Student: The target is phosphoenolpyruvate guanylyltransferase from a Chloroflexota bacterium: MDPLIAIVPVKPLAESKSRLAGVLAENERVALTRKLLERTLLKLARARGITRVMVISRDEKVLKIARKFGAWSILETHAHLNDALDQARRVCVANGARALLIVPADLPKLRVRDIENIIALGEPAPRVVIAPAARDGGTNALLLNPTHDFIFQFGDNSFSAHMAQVSGSRYQVATYESDNVTFDLDVPEDLLTAKIINHQSEIKNQKSKIKNHSIT
The starting minibinder is: MTLAELMEKLSKEDQKFLKSLYKKYLKAKKKAGKDNEEAAAVQEALYELAMAIYEDSLEDDDDDDD

Predicted structure:
């Protein structure tokens, strides 16, 4: 799947973690979000098998951070995540991308090993690797090998939507279930209403059997 | 492990980064009592971020050994 380009879609820093506004000041929410983005970019840069990292956002401060960390930056022309991902894909394909890895910036527990395991599951082509989110059946990572003929359906219940799409296609599907990838921090509603996965022993046992060494 | 115990396991640099969030959490907890949803959300976010940073330091040691 060489070239493989990782795409990191990022909301404006001031819009992230908005449900914490009653307790955290805007500058503190921005600092938290920036820290998460920087951690994600460093892990993607260390992972073997990624040719390039691309950040897409409508926030110029995010794009400046991306360039500081050696990533490509794209100013998104749409406010909707799936449209932004389509824009990013077109740029990546125009620059020779064979495969894509979609990773959000709000996975605080993401490890280099998780990224490399997802990449390994992406062979042989044609392959889609889907990592579920803990909340409401979302998607916290998506690998496309090759990247053509796939419709991005991120949002609530996107794991099932992506799985259903792949079942009707020429792609083979693999899933990557890991405590380190199922947990995201970007949505305060997830913290208040979603299950807290990092402390559930059942999920850790199941995920340690997939590909990773036990973590905890 | 309590949040306070977890914070003590982090590097000084990481503790400094999280320090203002931790102080805000303590104030929110003291002011709001047990049922404040915003204070609870901050506590969970801070705990999970602190835990993720701590676990990263363990993985970096493993990677360096290889």
């Amino acid at each position: 799947m060489d070239p493989l380009i990782a795409i990191v879609p990022v909301k404006p820093l001031a819009e992230s973690k908005s449900r914490l506004a009653g307790v955290l000041a805007e500058n503190e929410r921005v600092a938290l979000t920036r820290k998460l983005l920087e951690r994600t970019l460093l892990k993607l840069a260390r992972a073997r098998g990624i040719t390039r990292v691309m950040v897409i956002s409508r926030d110029e401060k995010v794009l400046k951070i991306a360039r500081k960390f050696g990533a490509w930056s794209i100013l998104e022309t749409h406010a909707h995540l799936n449209d932004a991902l389509d824009q990013a894909r077109r740029v990546c394909v125009a620059n020779g991308a064979r495969a894509l890895l979609i990773v959000p910036a709000d996975l605080p527990k993401l490890r280099v090993r998780d990224i490399e395991n997802i990449i390994a599951l992406g062979e042989p082509a044609p392959r889609v690797v889907i990592a579920p989110a803990a909340r409401d059946g979302g998607t916290n990572a998506l690998l496309l090998n090759p990247t053509h003929d796939f419709i991005f359906q991120f949002g609530d219940n996107s794991f099932s939507a992506h799985m259903a799409q792949v079942s009707g296609s020429r792609y083979q599907v693999a899933t990557y279930e890991s405590d380190n990838v199922t947990f995201d921090l970007d949505v305060p509603e997830d913290l208040l209403t979603a299950k807290i996965i990092n402390h559930q022993s059942e999920i850790k046992n199941q995920k340690s059997k997939i590909k990773n060494h036990s973590i905890t | 492990m309590t949040l306070a115990e977890l914070m003590e396991k982090l590097s000084k640099e990481d503790q400094k980064f999280l320090k203002s969030l931790y102080k805000k959490y303590l104030k929110a907890k003291k002011k709001a009592g047990k049922d404040n949803e915003e204070a609870a959300a901050v506590q969970e976010a801070l705990y999970e971020l602190a835990m993720a940073i701590y676990e990263d330091s363990l993985e970096d040691d493993d990677d360096d050994d290889d």

Tutor: Every structure and binding effect we discuss is computed, not measured.

Student: How is predicted binding affected by changing the binder's glutamate 38 to glutamine and aspartate 56 to leucine?

Tutor: Negatively. In the starting design, our incumbent, both sit on helix 3: Glu38 rests against target Val23, and Asp56 forms salt bridges with target Arg39 and Lys43. The variant cannot be placed reliably. Leucine cannot pair with those positive charges, a plausible cost, though either change could be responsible.

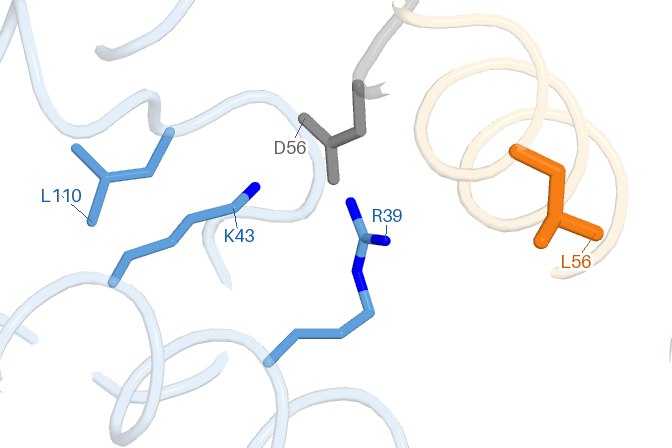
Aspartate 56 to leucine near target Arg39 and Lys43, with the old side chain gray, the new one orange and target residues blue. Here and below, any dashes link polar atoms that lie close in one sampled model; the text follows the consensus of the predictions, so the two can differ.

Student: Gain, loss or no change from alanine 45 to arginine?

Tutor: A predicted loss. The binder's Ala45, on helix 3, just grazes target Leu185. With arginine, no dependable pose emerges, perhaps because a long, charged side chain fits poorly against that hydrophobic spot.

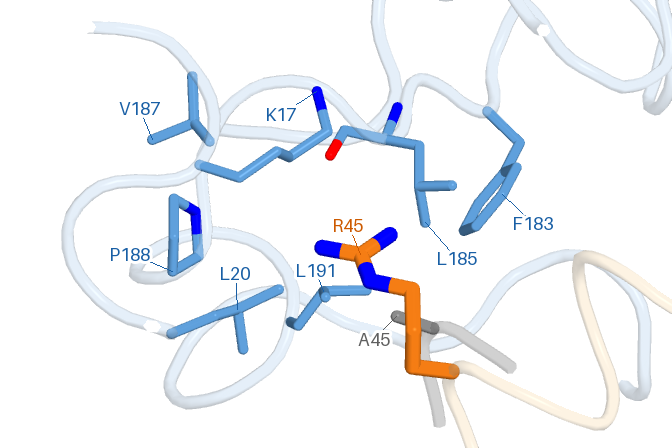
Alanine 45 to arginine near target Leu20, Phe183 and Leu185.

Student: Can the variant with glutamate 48 to asparagine and aspartate 56 to glutamine out-bind the incumbent?

Tutor: No, it is predicted to fall short. On helix 3, Glu48 lies against target Phe183, while Asp56 pairs with target Arg39 and Lys43. The variant's placement is uncertain. Glutamine keeps position 56 polar but removes its charge, which may matter, although the two changes cannot be separated.

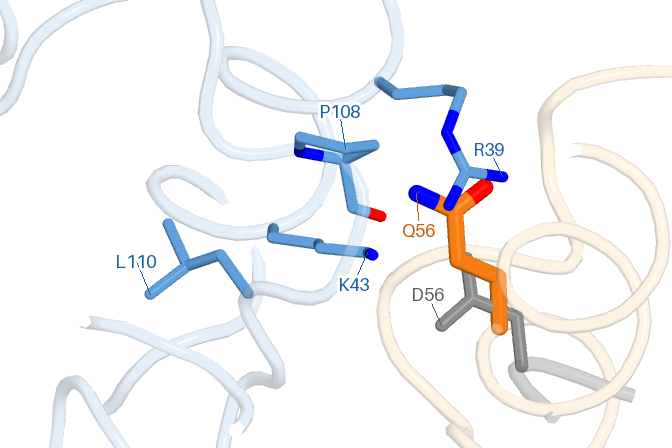
Aspartate 56 to glutamine near target Arg39 and Lys43.

Student: Evaluate the effect of lysine 24 to leucine on affinity.

Tutor: Predicted affinity decreases. The binder's Lys24, on helix 2, forms a salt bridge with target Glu28, and the variant has no trustworthy pose. Leucine offers that carboxylate no polar partner, which may be the trouble.

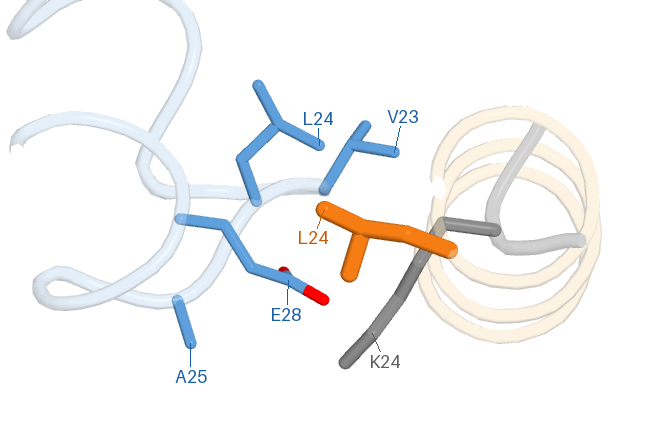
Lysine 24 to leucine near target Leu24 and Glu28.

Student: How does binding respond to glutamate 55 to serine plus aspartate 56 to tryptophan?

Tutor: Negatively, in the prediction. Glu55 has no lasting target contact here, whereas its helix 3 neighbor Asp56 bridges to target Arg39 and Lys43. Again the binder finds no clear placement. Trading that acid for a bulky ring is the likelier cause, but position 56 has not changed alone.

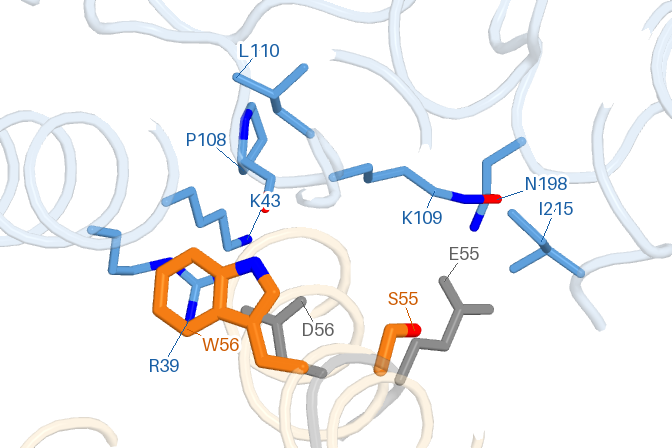
Glutamate 55 to serine and aspartate 56 to tryptophan near target Arg39, Lys43 and Lys109.

Student: Gain, loss or no change from glutamate 48 to asparagine with alanine 52 to glutamine?

Tutor: A computed loss. Glu48 leans on target Phe183, and Ala52, a helical turn along, sits against target Pro108 and Lys109. The variant's pose is unresolved. Glutamine might crowd that target loop, though asparagine could also contribute.

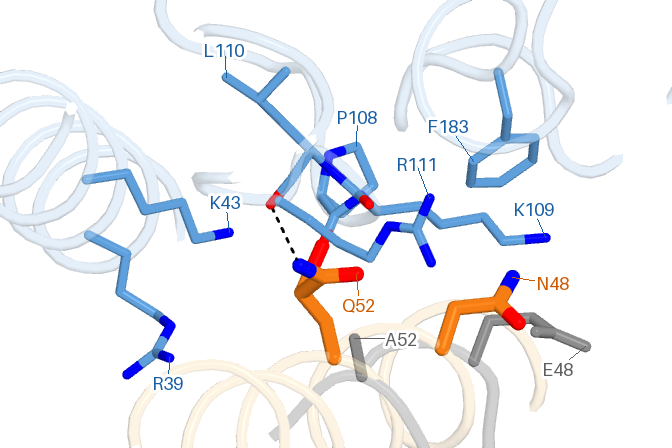
Glutamate 48 to asparagine and alanine 52 to glutamine near target Pro108, Lys109 and Phe183.

Student: Can the leucine 49 to arginine variant out-bind the incumbent?

Tutor: No, the prediction has it falling short. Leu49, on helix 3, lightly touches target Leu32, Leu36 and Pro108. Arginine leaves no reliable pose, plausibly because it brings a charge into nonpolar surroundings.

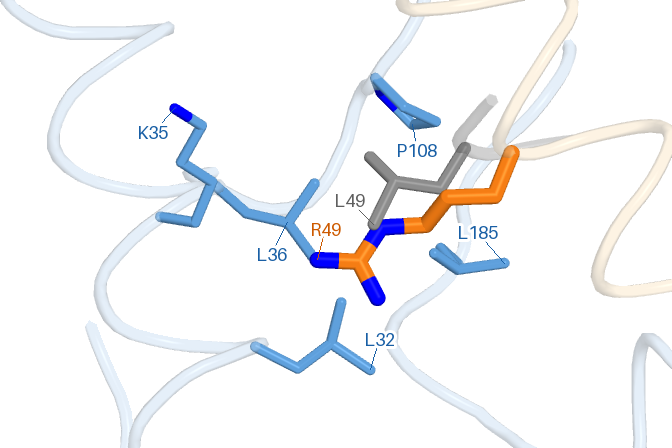
Leucine 49 to arginine near target Leu32, Leu36 and Pro108.

Student: Evaluate what alanine 52 to glycine does to affinity.

Tutor: Predicted affinity increases greatly, and this variant becomes the incumbent. Ala52 presses on target Pro108 and Lys109; glycine only brushes them and target Arg39. The binder shifts: on helix 2, its Leu21 trades target Leu24 for Glu28 and Leu32, and its Ala28 meets target Val23. Glycine usually destabilizes a helix, but losing the methyl group may let this one seat better.

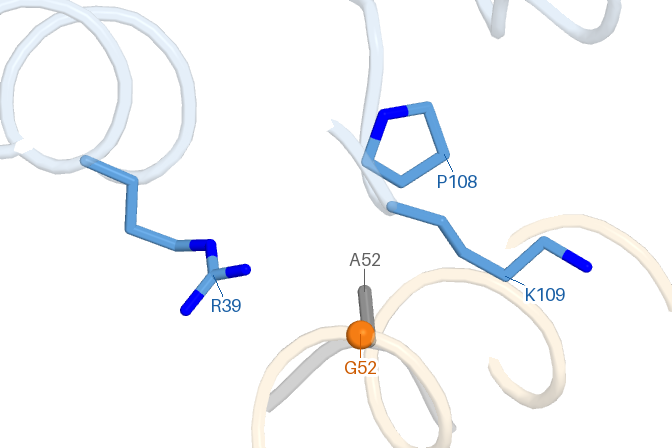
Alanine 52 to glycine near target Arg39, Pro108 and Lys109.

Student: How is binding affected by methionine 1 to leucine and lysine 24 to glutamate?

Tutor: It isn't, really, in the prediction, so the incumbent stays. The binder's terminal Met1 grazes target Lys204, while leucine makes no stable contact. Glu24 still lies against target Leu24 and Glu28, but like charges replace the salt bridge. The pose shifts, and binder Glu44 gains a bridge to target Arg19, possibly compensating. The bridge at position 24 seems dispensable in this design.

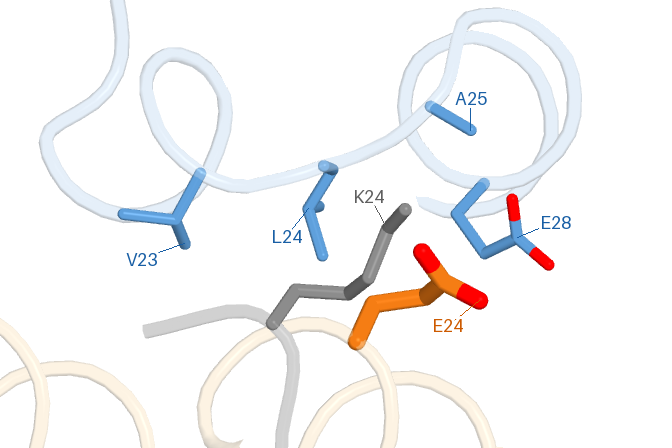
Lysine 24 to glutamate near target Leu24 and Glu28.

Student: Gain, loss or no change from tyrosine 22 to aspartate with tyrosine 47 to leucine?

Tutor: A large predicted loss. Neither position, on helices 2 and 3 respectively, holds a steady target contact before or after. The pose moves, with binder Leu21 leaving target Glu28 and Leu32 for Leu24, but the contacts do not explain so large a drop. One or both tyrosines may support the binder's own fold.

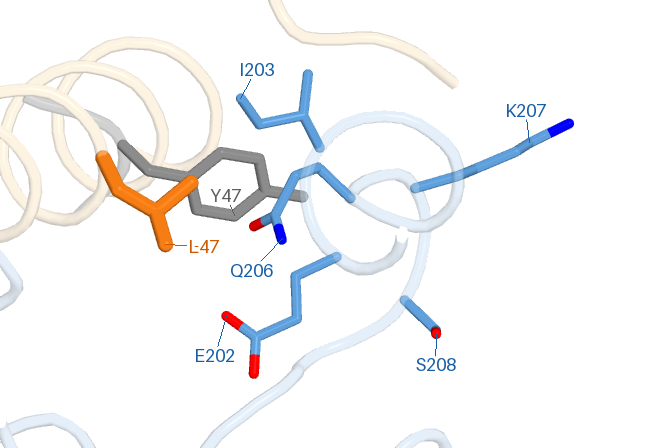
Tyrosine 47 to leucine near target Glu202, Ile203 and Gln206.

Student: Can the alanine 40 to valine variant out-bind the incumbent?

Tutor: Yes, it is predicted to, and it takes over as incumbent. Neither side chain at this helix 3 position steadily touches the target. As the pose adjusts, binder Gly52 gains a backbone hydrogen bond to target Arg39, while binder Leu21 loses target Leu32 and binder Glu59 loses its bridge to target Arg111. The benefit looks indirect. That hydrogen bond also appears when the tyrosines are replaced, so it is no guarantee.

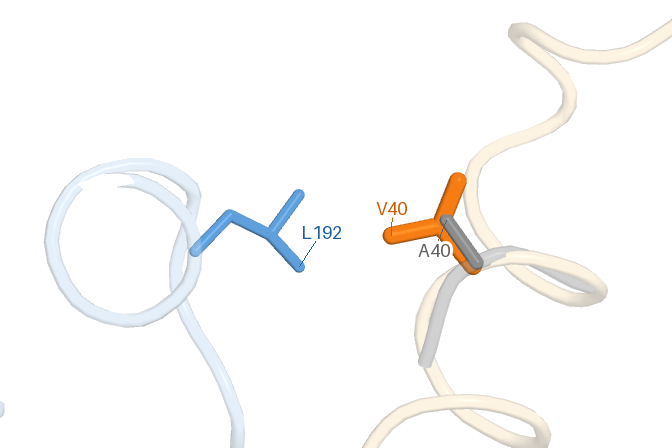
Alanine 40 to valine near target Leu192.

Student: Evaluate the effect on affinity of lysine 24 to serine with glutamine 43 to tyrosine.

Tutor: Computed affinity increases, and both changes join the incumbent. Lys24 lies against target Leu24 and Glu28 and forms a salt bridge with the latter; in a shifted pose, serine hydrogen-bonds to Glu28 instead. Binder position 43, on helix 3, has no persistent target contact either way. A small hydroxyl group may suit that carboxylate, but neither change can take the credit alone.

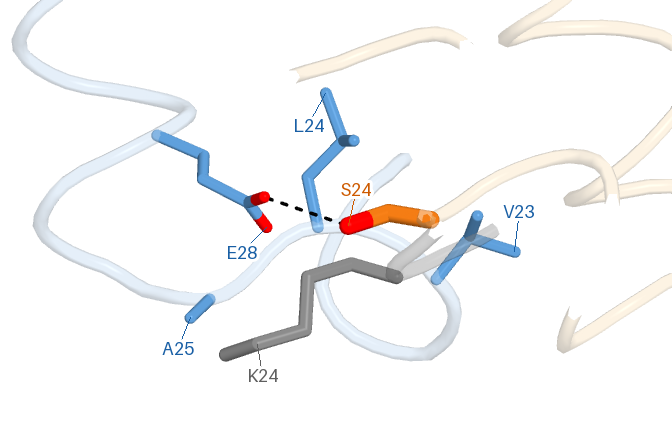
Lysine 24 to serine near target Leu24 and Glu28.

Student: How is binding affected by valine 42 to leucine?

Tutor: Hardly at all, by the prediction, so valine stays. Both side chains nestle from helix 3 against target Leu20, Val23 and Leu24. The pose shifts, and binder Glu38 swaps a hydrogen bond with the backbone of target Gly22 for contact with Val23. This hydrophobic patch apparently accepts either size.

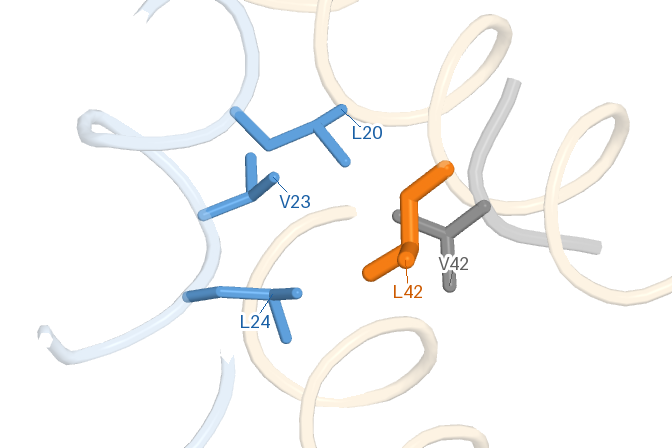
Valine 42 to leucine near target Leu20, Val23 and Leu24.

Student: Gain, loss or no change from glutamate 48 to glutamine?

Tutor: No predicted change, and glutamate stays. In the incumbent, Glu48 lies against target Pro108, Lys109 and Phe183, with a salt bridge to Lys109. Glutamine, similar in shape, keeps the packing without the bridge, suggesting the charge adds little.

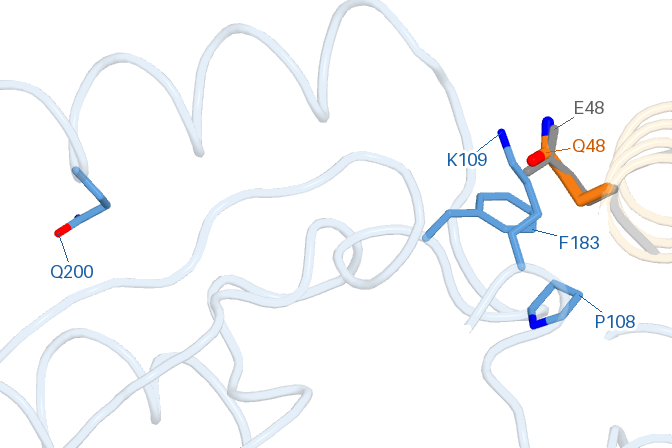
Glutamate 48 to glutamine near target Pro108, Lys109 and Phe183.

Student: Can the glutamate 48 to leucine variant out-bind the incumbent?

Tutor: No, they are predicted to tie, so the incumbent holds. Leucine keeps target Pro108 and Lys109, drops the salt bridge, and exchanges Phe183 for Leu185 and Leu192. The binder shifts, its Glu55 now pairing with target Lys109 and its Glu59 touching target Arg111. The new contacts may simply balance the old.

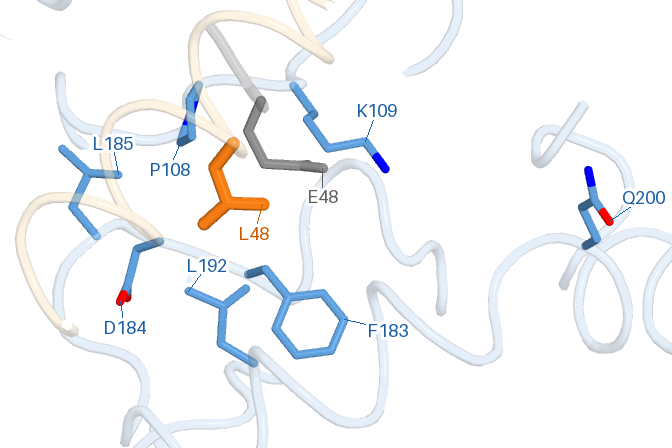
Glutamate 48 to leucine near target Pro108, Lys109, Leu185 and Leu192.

Student: Evaluate the effect of glutamate 59 to tyrosine on affinity.

Tutor: Expected affinity decreases. Glu59, late in helix 3, forms a salt bridge with target Arg113, whereas tyrosine finds no steady partner. As the pose moves, binder Met51 leaves target Lys109 and binder Glu55 loses its hydrogen bond to target Asn180. The acid probably helps anchor this end of the helix.

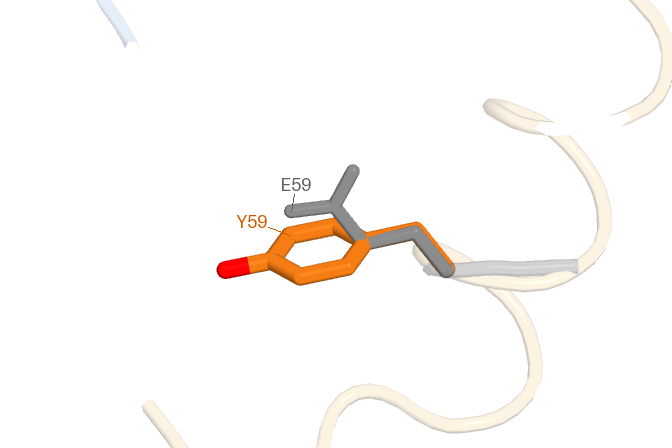
Glutamate 59 to tyrosine, with no target residue close enough to be drawn.

Student: How is binding affected by alanine 41 to glutamate together with glutamate 48 to glutamine?

Tutor: It isn't appreciably, in the prediction, and neither change is kept. Ala41, on helix 3, skims target Arg19, Leu20 and Leu192; glutamate forms a salt bridge with Arg19. In the shifted pose, Gln48 retains target Pro108 and Lys109 but loses Phe183 and the bridge to Lys109. Since glutamine 48 is neutral alone, the new bridge seems to add little.

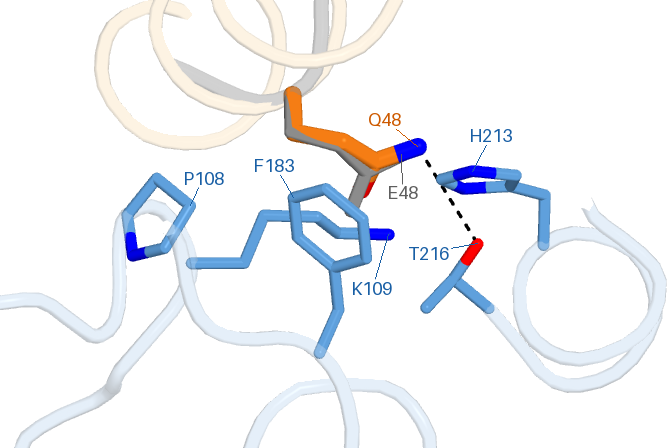
Glutamate 48 to glutamine near target Pro108, Lys109 and Phe183.

Student: Which design comes out best overall?

Tutor: The one carrying lysine 24 to serine, alanine 40 to valine, glutamine 43 to tyrosine and alanine 52 to glycine. It has a confidently modelled interface and is predicted to bind far better than the start: MTLAELMEKLSKEDQKFLKSLYKSYLKAKKKAGKDNEEAVAVYEALYELAMGIYEDSLEDDDDDDD

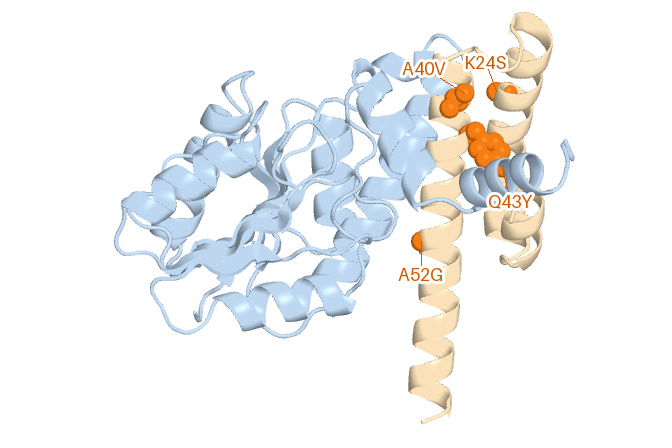
The final complex, with the target pale blue, the binder pale orange and side chains that differ from the start as orange spheres.

Student: What does this target want from a binder?

Tutor: The predictions favor a closely seated helix 3, with glycine at binder position 52 facing target Pro108 and Lys109. They favor nonpolar side chains nearby: valine or leucine at 42 against target Leu20, Val23 and Leu24, alanine at 45 against Leu185, and leucine at 49 beside Arg39. Farther along, acids meet the target's positive charges: Asp56 with Arg39 and Lys43, Glu59 with Arg113, and Asp60 with Arg46. Position 48 accepts glutamate, glutamine or leucine.

On helix 2, binder Asp14 pairs with target Lys35, Phe17 lies against target Ala31 and Lys35, and Leu21 against target Leu24 and Glu28. Position 24 appears to prefer a polar side chain toward that glutamate. Binder Val40 seems to help indirectly, and Tyr43 may too.

The predictions argue against arginine at 45 or 49, leucine at 24 and tyrosine at 59. On evidence from paired changes only, they also discourage removing the acid at 56, enlarging position 52, or replacing both Tyr22 and Tyr47.